Researcher: The target is the alpha/beta hydrolase fold domain-containing protein from Nocardia.
Target sequence: MRSRASRRSRTLRAVAAATIQPIAAAAPVEERTLPVARRIVDQVMCSVAPVLDGTTVERIRDGVDGELVCAELVRAANVGDPSAAILYVHGGGFVAGSARGYRGFASRLSMATRLPVLVVDYRLAPEYPSPAAQMDVVAAHQWLLNRGYDPDRVIISGDSAGGFLATDFALTNARIGALAPLGMVLFSPMADLRLGLASAAQRRSRDAFLSHALSAKAIRHFTAHPAELRIEPGLALPPTLIQYGGAEFFAPDAVALAERLHAAGAYCELQEWPDQTHVFQMMPALVPEARFAFGAVGRFTDAVLASAEASAS
Starting binder, a 70-residue minibinder: MTLEELEEDVLRVARLFAKLERQKESTVEEVSKKVGIPKEEAEEAYDVTVEGYRVYFGQILERQKREVEE

Predicted starting complex, target first:
């Protein structure tokens, strides 16, 4: 039997449930007021993931092949001068998120992997619908190559909508016959922008904030033609790690993406984190499991780096 | 998870919302001016968005509370 504090908690939960659905469905994605939501998203992210001590941030605003690259290069204190780097594509439903908001997350990814992390400040919908974000990811990748990183020494990484964009980059790269990235690391990736996979499993989701209605509104700003990621056999795809929360709305997307990678012959490690919510790694100040999740990423990237270095010898 | 760890998380969430409240007026003014919408409209969007996060983090803290009580 729960304590007297549990009665107060149930009352608070009941009040919150009565108010959440209409509010959450209305506010974060309307074009006129979306800039307000973007500011709050960034402030929330900075608060739940403070930048690690000793981290350096280089702000990038450079022209590459006629495109403007806006990004931040984040280096944790333990990063020397490695021959590899992470290209990070942030989440936020294609309509929110920024390199600035992701500094704390990126500092932890950088610390765990001992690699610099380039976080793309890609153009957001609805101001810049598809394919603006995709073009910005390509340009940021080229920026890393121009800085001296070989294509097979770049790890592509992203969360949520950024996981969709990161995977799309790897697929497009493989289809044109370009050299595969060193690896791919995805956090709670979206895989089906039609929301068919997530909607079919919605009854089991405990992710009340991130829902079909909210996601559909955000996706409509990004593209009039939502699609799912399809992976044909024979593509040269990088070894991939996918982490997802067992309780999140997009758990079915992560599972399906891993299955599609395996069916196409690509290596994919799928890690379920039971009872965790969407991109719980963004909240290391609140979710102690985030530290262990970053540790698993570090071990994965150590393995792909060691394999690449052994081959080069 | 310990009771002390839960209490620290509750305080951290409380500090987040206190910070959002302190920054509300300047954020609303800046966005209203930059986007060209009435301050009242920007303020309503601010309040609704913050309330969404209040519910979201409340659910996270409630799950943690159940774990401590178990």
């Amino acid at each position: 039997m729960r304590s007297r504090a549990s009665r107060r908690s149930r009352t608070l939960r009941a009040v919150a449930a009565a108010t959440i659905q209409p509010i959450a469905a209305a506010a974060p994605v309307e074009e006129r007021t979306l800039p307000v939501a973007r500011r709050i998203v960034d402030q929330v992210m900075c608060s739940v993931a403070p930048v690690l001590d000793g981290t350096t941030v280089e702000r990038i605003r450079d022209g590459v092949d006629g495109e403007l690259v806006c990004a931040e290069l984040v280096r944790a204190a333990n990063v020397g001068d490695p021959s590899a780097a992470i290209l990070y594509v942030h989440g936020g439903g294609f309509v929110a998120g920024s390199a600035r908001g992701y500094r704390g997350f990126a500092s932890r990814l950088s610390m765990a992997t001992r690699l610099p992390v380039l976080v793309v400040d890609y153009r957001l919908a609805p101001e810049y619908p598809s394919p603006a974000a995709q073009m910005d990811v390509v340009a940021a990748h080229q920026w890393l190559l121009n800085r001296g990183y070989d294509p097979d020494r770049v790890i592509i990484s992203g969360d949520s909508a950024g996981g969709f964009l990161a995977t799309d980059f790897a697929l497009t790269n493989a289809r044109i016959g370009a050299l595969a990235p060193l690896g791919m690391v995805l956090f709670s990736p979206m895989a089906d922008l039609r929301l068919g996979l997530a909607s079919a499993a919605q009854r089991r989701s405990r992710d009340a904030f991130l829902s079909h209605a909210l996601s559909a509104k955000a996706i409509r700003h990004f593209t009039a033609h939502p699609a799912e990621l399809r992976i044909e056999p024979g593509l040269a795809l990088p070894p991939t790690l996918i982490q997802y929360g067992g309780a999140e709305f997009f758990a079915p997307d992560a599972v399906a993406l891993a299955e599609r990678l395996h069916a196409a012959g690509a290596y994919c490690e799928l890690q379920e984190w039971p009872d965790q919510t969407h991109v719980f790694q963004m909240m290391p100040a609140l979710v102690p499991e985030a530290r262990f999740a970053f540790g698993a990423v570090g071990r994965f990237t150590d393995a792909v780096l060691a394999s690449a270095e052994a081959s080069a010898s | 998870m310990t009771l002390e760890e839960l209490e620290e998380d509750v305080l951290r969430v409380a500090r987040l919302f206190a910070k959002l409240e302190r920054q509300k007026e300047s954020t609303v003014e800046e966005v209203s001016k930059k986007v060209g919408i009435p301050k009242e409209e920007a303020e309503e969007a601010y309040d609704v968005t913050v309330e969404g996060y209040r519910v979201y983090f409340g659910q996270i803290l409630e799950r943690q509370k159940r774990e401590v009580e178990e």
The structures and the changes in binding discussed here all come from a computational model; none of them was observed in an experiment. The first mutant is E30→D/Y53→L, with one change in each of the binder's two helices. How does it fare?

Modeller: It scores below the starting design, so the start remains the incumbent. Before the change, the binder's E30 forms a salt bridge with the target's R39, and its Y53 lies against I40 and V44 of the target. The model doesn't settle on a placement for the mutant, so its new contacts can't be read. Losing the tyrosine's aromatic ring may matter, but the two mutations aren't separated here.

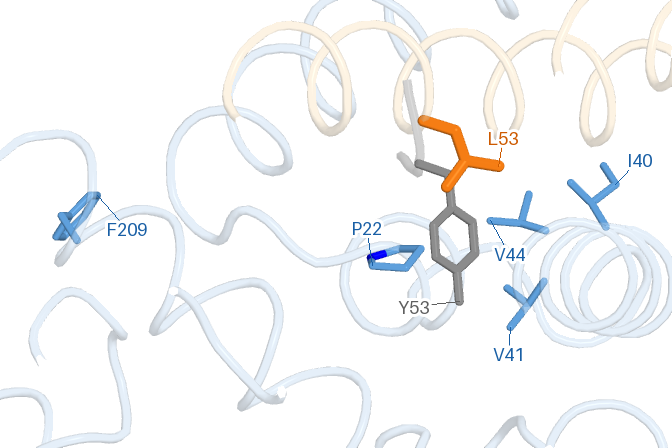
Y53→L in close-up, with the old side chain in gray, the new one in orange and the target's P22, I40, V41, V44 and F209 in blue. Here and below, any dashes link polar atoms that lie close in one sampled model; the discussion ignores those that don't recur across predictions.

Researcher: What about V48→M/Y56→F, both in helix 2?

Modeller: That is expected to hurt, and by a large margin; the incumbent stays. The binder's V48 has no lasting contact with the target to begin with, and Y56 only grazes T277 and M283. The mutant's placement is again uncertain. Phenylalanine lacks tyrosine's hydroxyl, which could count beside a polar threonine, but contacts this light don't explain so large a drop.

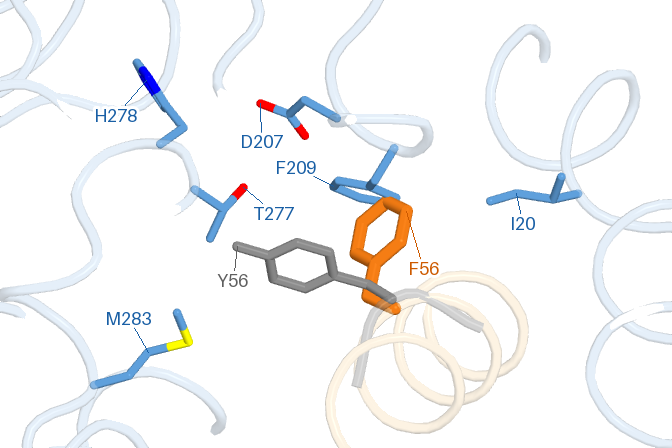
Y56→F laid onto the earlier pose, near the target's I20, D207, F209, T277, H278 and M283.

Researcher: Now a single mutation in helix 1, L20→A.

Modeller: Computed binding goes down sharply, and L20 is kept. That leucine rests against the target's Q43. No reliable pose emerges for the alanine version, but a likely reason is size: alanine has much less nonpolar surface to offer.

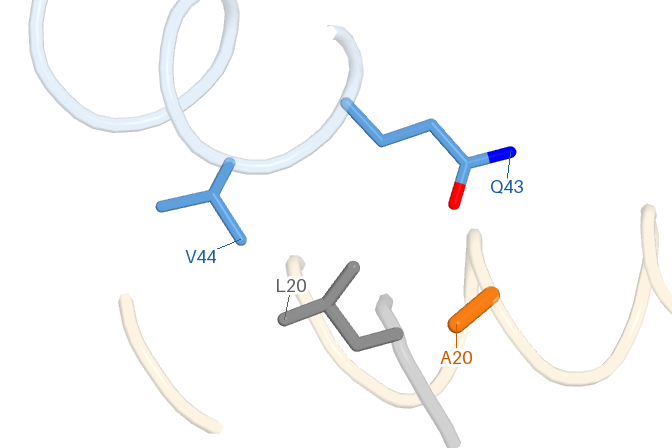
L20→A beside the target's Q43 and V44.

Researcher: And R12→Y, also in helix 1?

Modeller: It comes out behind in the prediction, so the incumbent is unchanged. R12 sits against the target's A285. In the mutant the whole binder adopts a different pose, where Y12 hydrogen-bonds to the backbone of A26 and lies against A26, A27, P28 and I40. Those are real gains for one side chain, yet they don't make up for whatever the old pose supplied. The contacts don't say more than that.

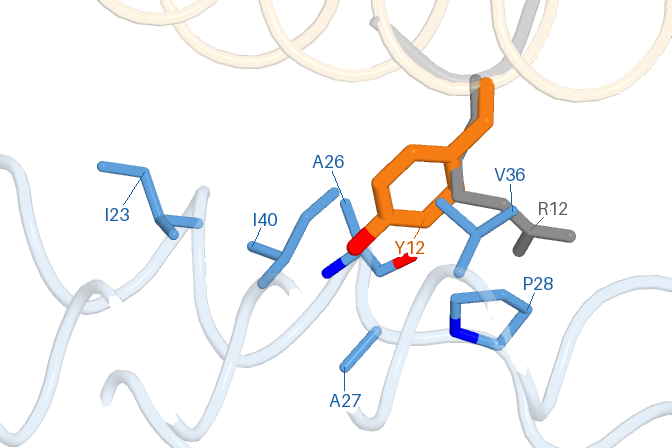
R12→Y, with the old binder laid onto the new pose, near the target's I23, A26, A27, P28, V36 and I40.

Researcher: Position 56 again, this time alone: Y56→E.

Modeller: The mutant scores below the incumbent, which stands. Y56's light touch on T277 and M283 is gone. The binder is posed differently, and E56 only skims V36, R39, I40 and Q43 of the target. Swapping an aromatic ring for a charged chain probably removes something useful here.

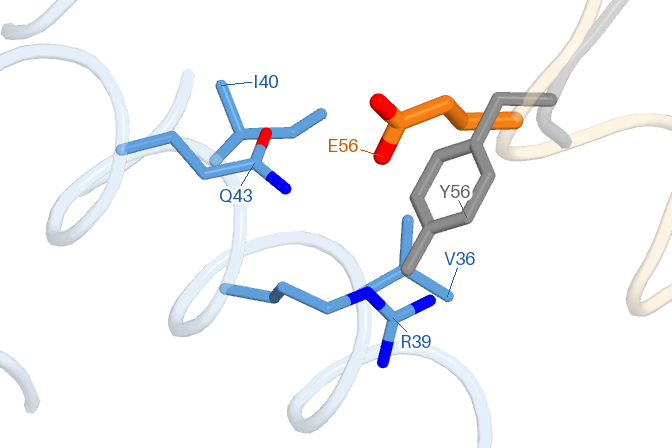
Y56→E, with the old binder laid onto the new pose, near the target's V36, R39, I40 and Q43.

Researcher: Next, D9→N/I60→L, one mutation per helix.

Modeller: This pair is expected to help, and it becomes the new incumbent. D9 already leans on the target's L286; N9 still does, and its side chain adds a hydrogen bond to that residue's backbone. At position 60, contact moves from M283 to L286, and the binder's M1 now reaches P288. An uncharged, polar asparagine plausibly suits this spot, though the pair doesn't show which mutation does the work.

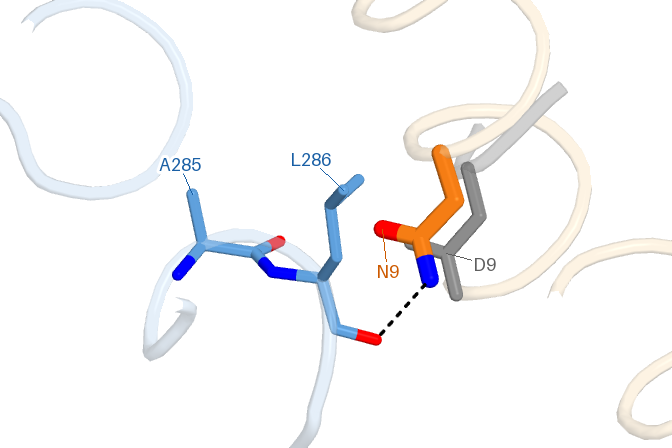
D9→N beside the target's A285 and L286.

Researcher: On that new incumbent, T27→D in helix 1?

Modeller: Computed binding goes up by a wide margin, so D27 is carried forward with N9 and L60. T27 lies against the target's R39; D27 keeps that contact and adds a salt bridge. The likely reason is charge, an acid facing an arginine. Elsewhere L20 picks up I40, I37 picks up T33 and Y53 picks up A25, while L16 lets go of S47.

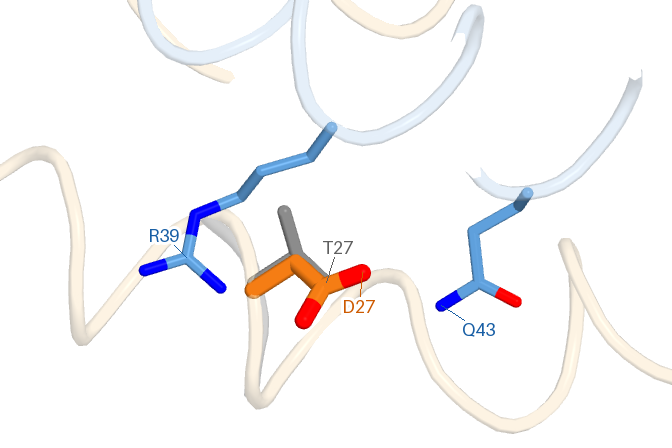
T27→D, with the old binder laid onto the new pose, beside the target's R39 and Q43.

Researcher: Then V13→I/L60→N, in helix 1 and helix 2?

Modeller: It comes out behind, and the incumbent keeps V13 and L60. I13 holds the same contact with the target's L286 that V13 had. N60, however, loses its own contact with L286, perhaps because a polar amide is a poor partner for a nonpolar side chain. R12 also drops L286 and V50 drops I40, though L16 regains S47. The mutations were tested only together, so the blame can't be assigned firmly.

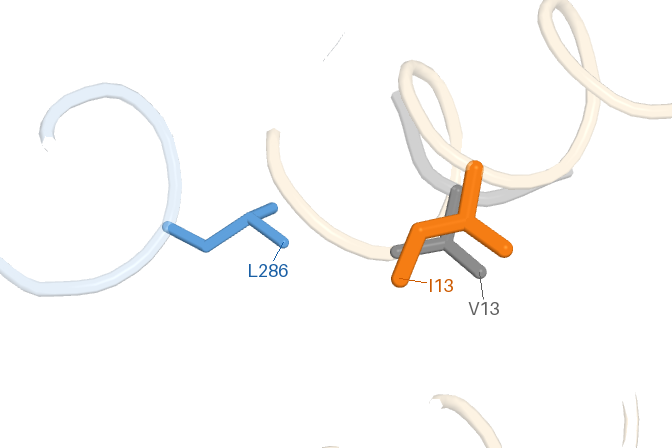
V13→I beside the target's L286.

Researcher: E30→D returns, now paired with E44→M in helix 2.

Modeller: No real change: it scores level with the incumbent, which is retained. D30 keeps the salt bridge to the target's R39 and also rests against it. E44 merely brushed R10, and M44 has no steady contact. The pose shifts a little, with L16 gaining S47 while V50 loses I40 and Y53 loses A25. Keeping the negative charge at 30 probably explains why so little is lost.

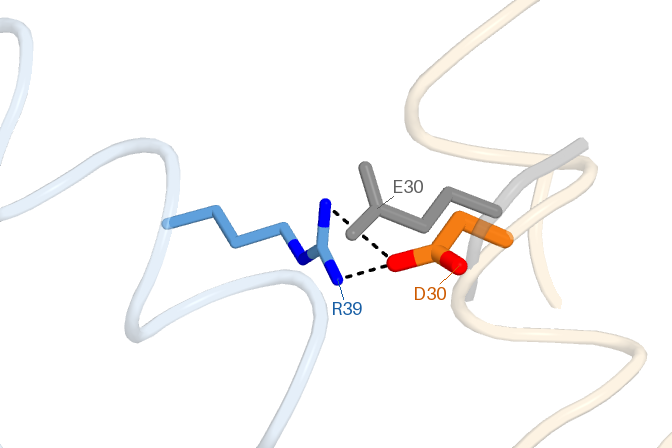
E30→D beside the target's R39.

Researcher: How about I37→A/F57→Y, in the loop between the helices and in helix 2?

Modeller: The mutant scores below the incumbent, so neither mutation is kept. I37 packs against the target's R32 and T33, whereas A37 just grazes R32, as expected of a smaller side chain. Y57 keeps F57's contacts with V44, V48 and L286 and adds M283, so its contacts give no reason for the drop. The pose also shifts, and V35 loses P35.

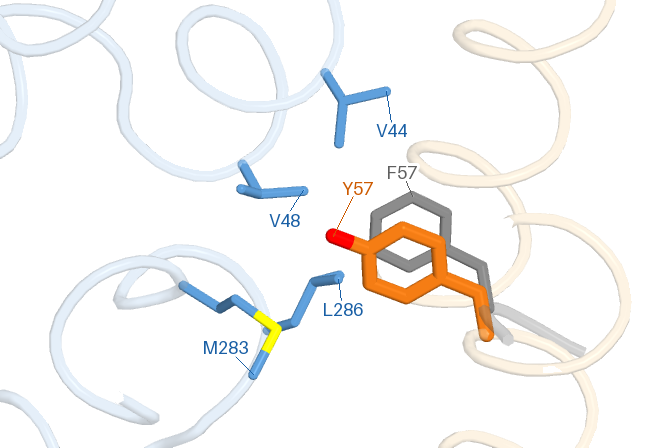
F57→Y beside the target's V44, V48, M283 and L286.

Researcher: V55→E, alone in helix 2?

Modeller: The prediction puts it about even with the incumbent, and V55 stays. The valine sits against the target's V15 and A18; E55 gives those up for a faint touch on I20, and V50 loses I40. Contacts are lost without a matching cost, which suggests this position contributes little.

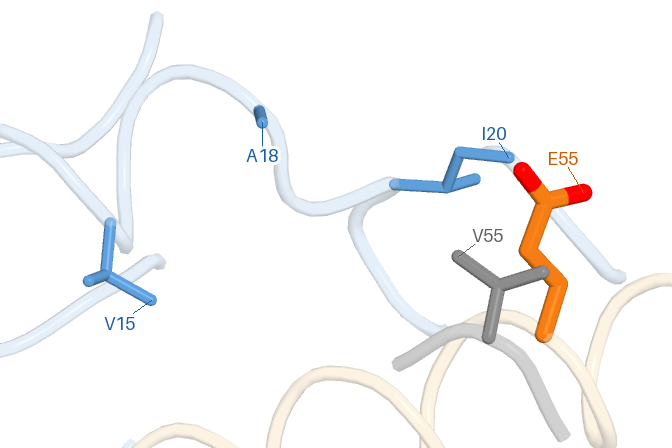
V55→E near the target's V15, A18 and I20.

Researcher: Back to position 20, with the milder L20→V.

Modeller: That is expected to hurt, and the incumbent holds. L20 packs against the target's I40 and Q43; V20 only brushes Q43. With the shifted pose, I37 also loses T33 and Y53 loses A25. As with alanine, the shorter side chain probably reaches too little of the surface.

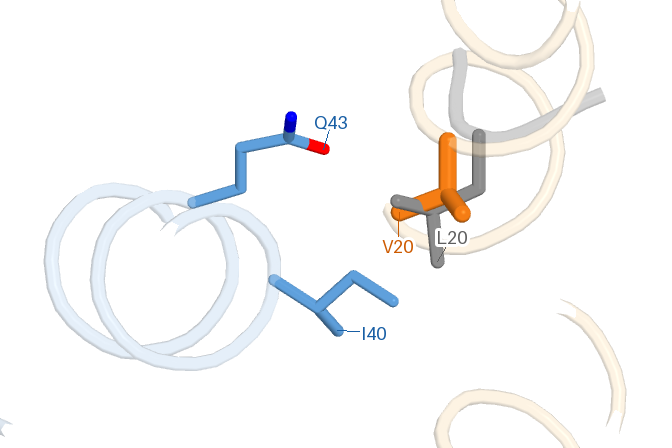
L20→V beside the target's I40 and Q43.

Researcher: And E44→R/F57→W, both in helix 2?

Modeller: Computed binding goes down, so both original residues remain. R44 finds no steady contact, where E44 had lightly touched the target's R10. W57 keeps V44, V48 and L286 and adds M283, so the local contacts again don't account for the result. Around them the pose moves: L20 and V50 both lose I40, and Y53 loses A25.

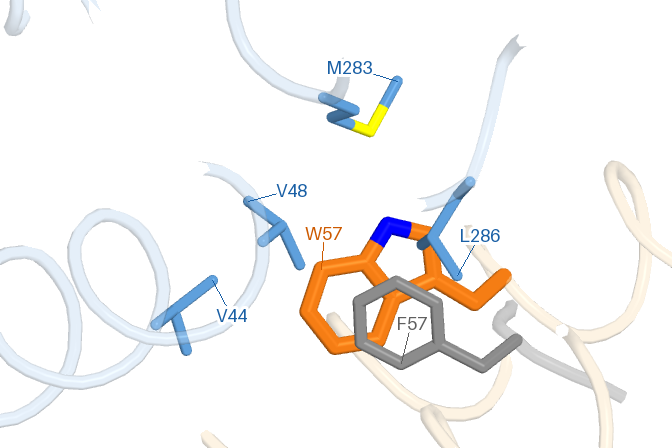
F57→W beside the target's V44, V48, M283 and L286.

Researcher: What of L16→V/E30→K, both in helix 1?

Modeller: It falls behind in the prediction, and the incumbent is untouched. L16 packs on the target's V44, while V16 just skims V44 and S47. K30 replaces a salt bridge to R39 with a like charge close by, and that repulsion is a plausible cause. R12 also loses its hydrogen bond to the backbone of S47. The shares of the two mutations remain unknown.

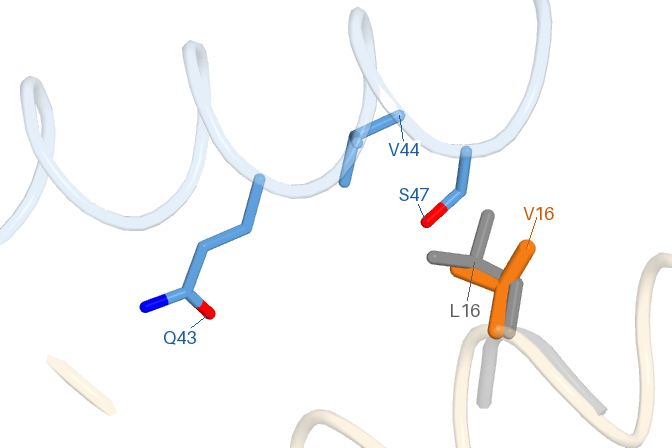
L16→V near the target's Q43, V44 and S47.

Researcher: So which design stands at the end?

Modeller: The one carrying D9→N, T27→D and I60→L, which scores far above the start in the prediction.
Final binder: MTLEELEENVLRVARLFAKLERQKESDVEEVSKKVGIPKEEAEEAYDVTVEGYRVYFGQLLERQKREVEE

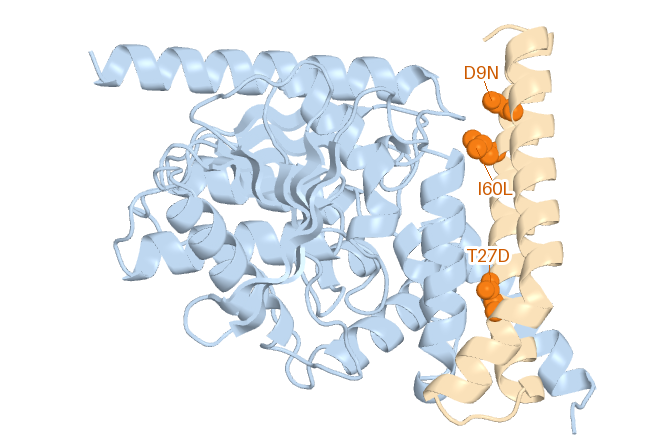
The whole final complex, with the target in pale blue, the binder in pale orange and the side chains at positions 9, 27 and 60 as orange spheres.

Researcher: What does this target want from a binder?

Modeller: The predictions favor acids facing the target's R39. D27 gives the clearest gain, and at 30 either acid keeps the salt bridge, although E30→D was level in one pairing and behind in another. Avoid a positive charge there: lysine came out behind, albeit alongside L16→V.

They also favor a full-length leucine at 20, against I40 and Q43, since both alanine and valine fall short. R12 is better left alone than changed to tyrosine. Near L286, N9 and L60 work as a pair, and the setback with N60 hints that position 60 should stay nonpolar.

In helix 2, keep Y56: glutamate hurts by itself, and phenylalanine did badly in company. F57 is best kept too, although its contacts don't show why tyrosine and tungsten-sized tryptophan came with losses, each beside another mutation. I37 probably needs its bulk against R32 and T33, with the same caveat. Position 55 looks forgiving, taking valine or glutamate about equally well.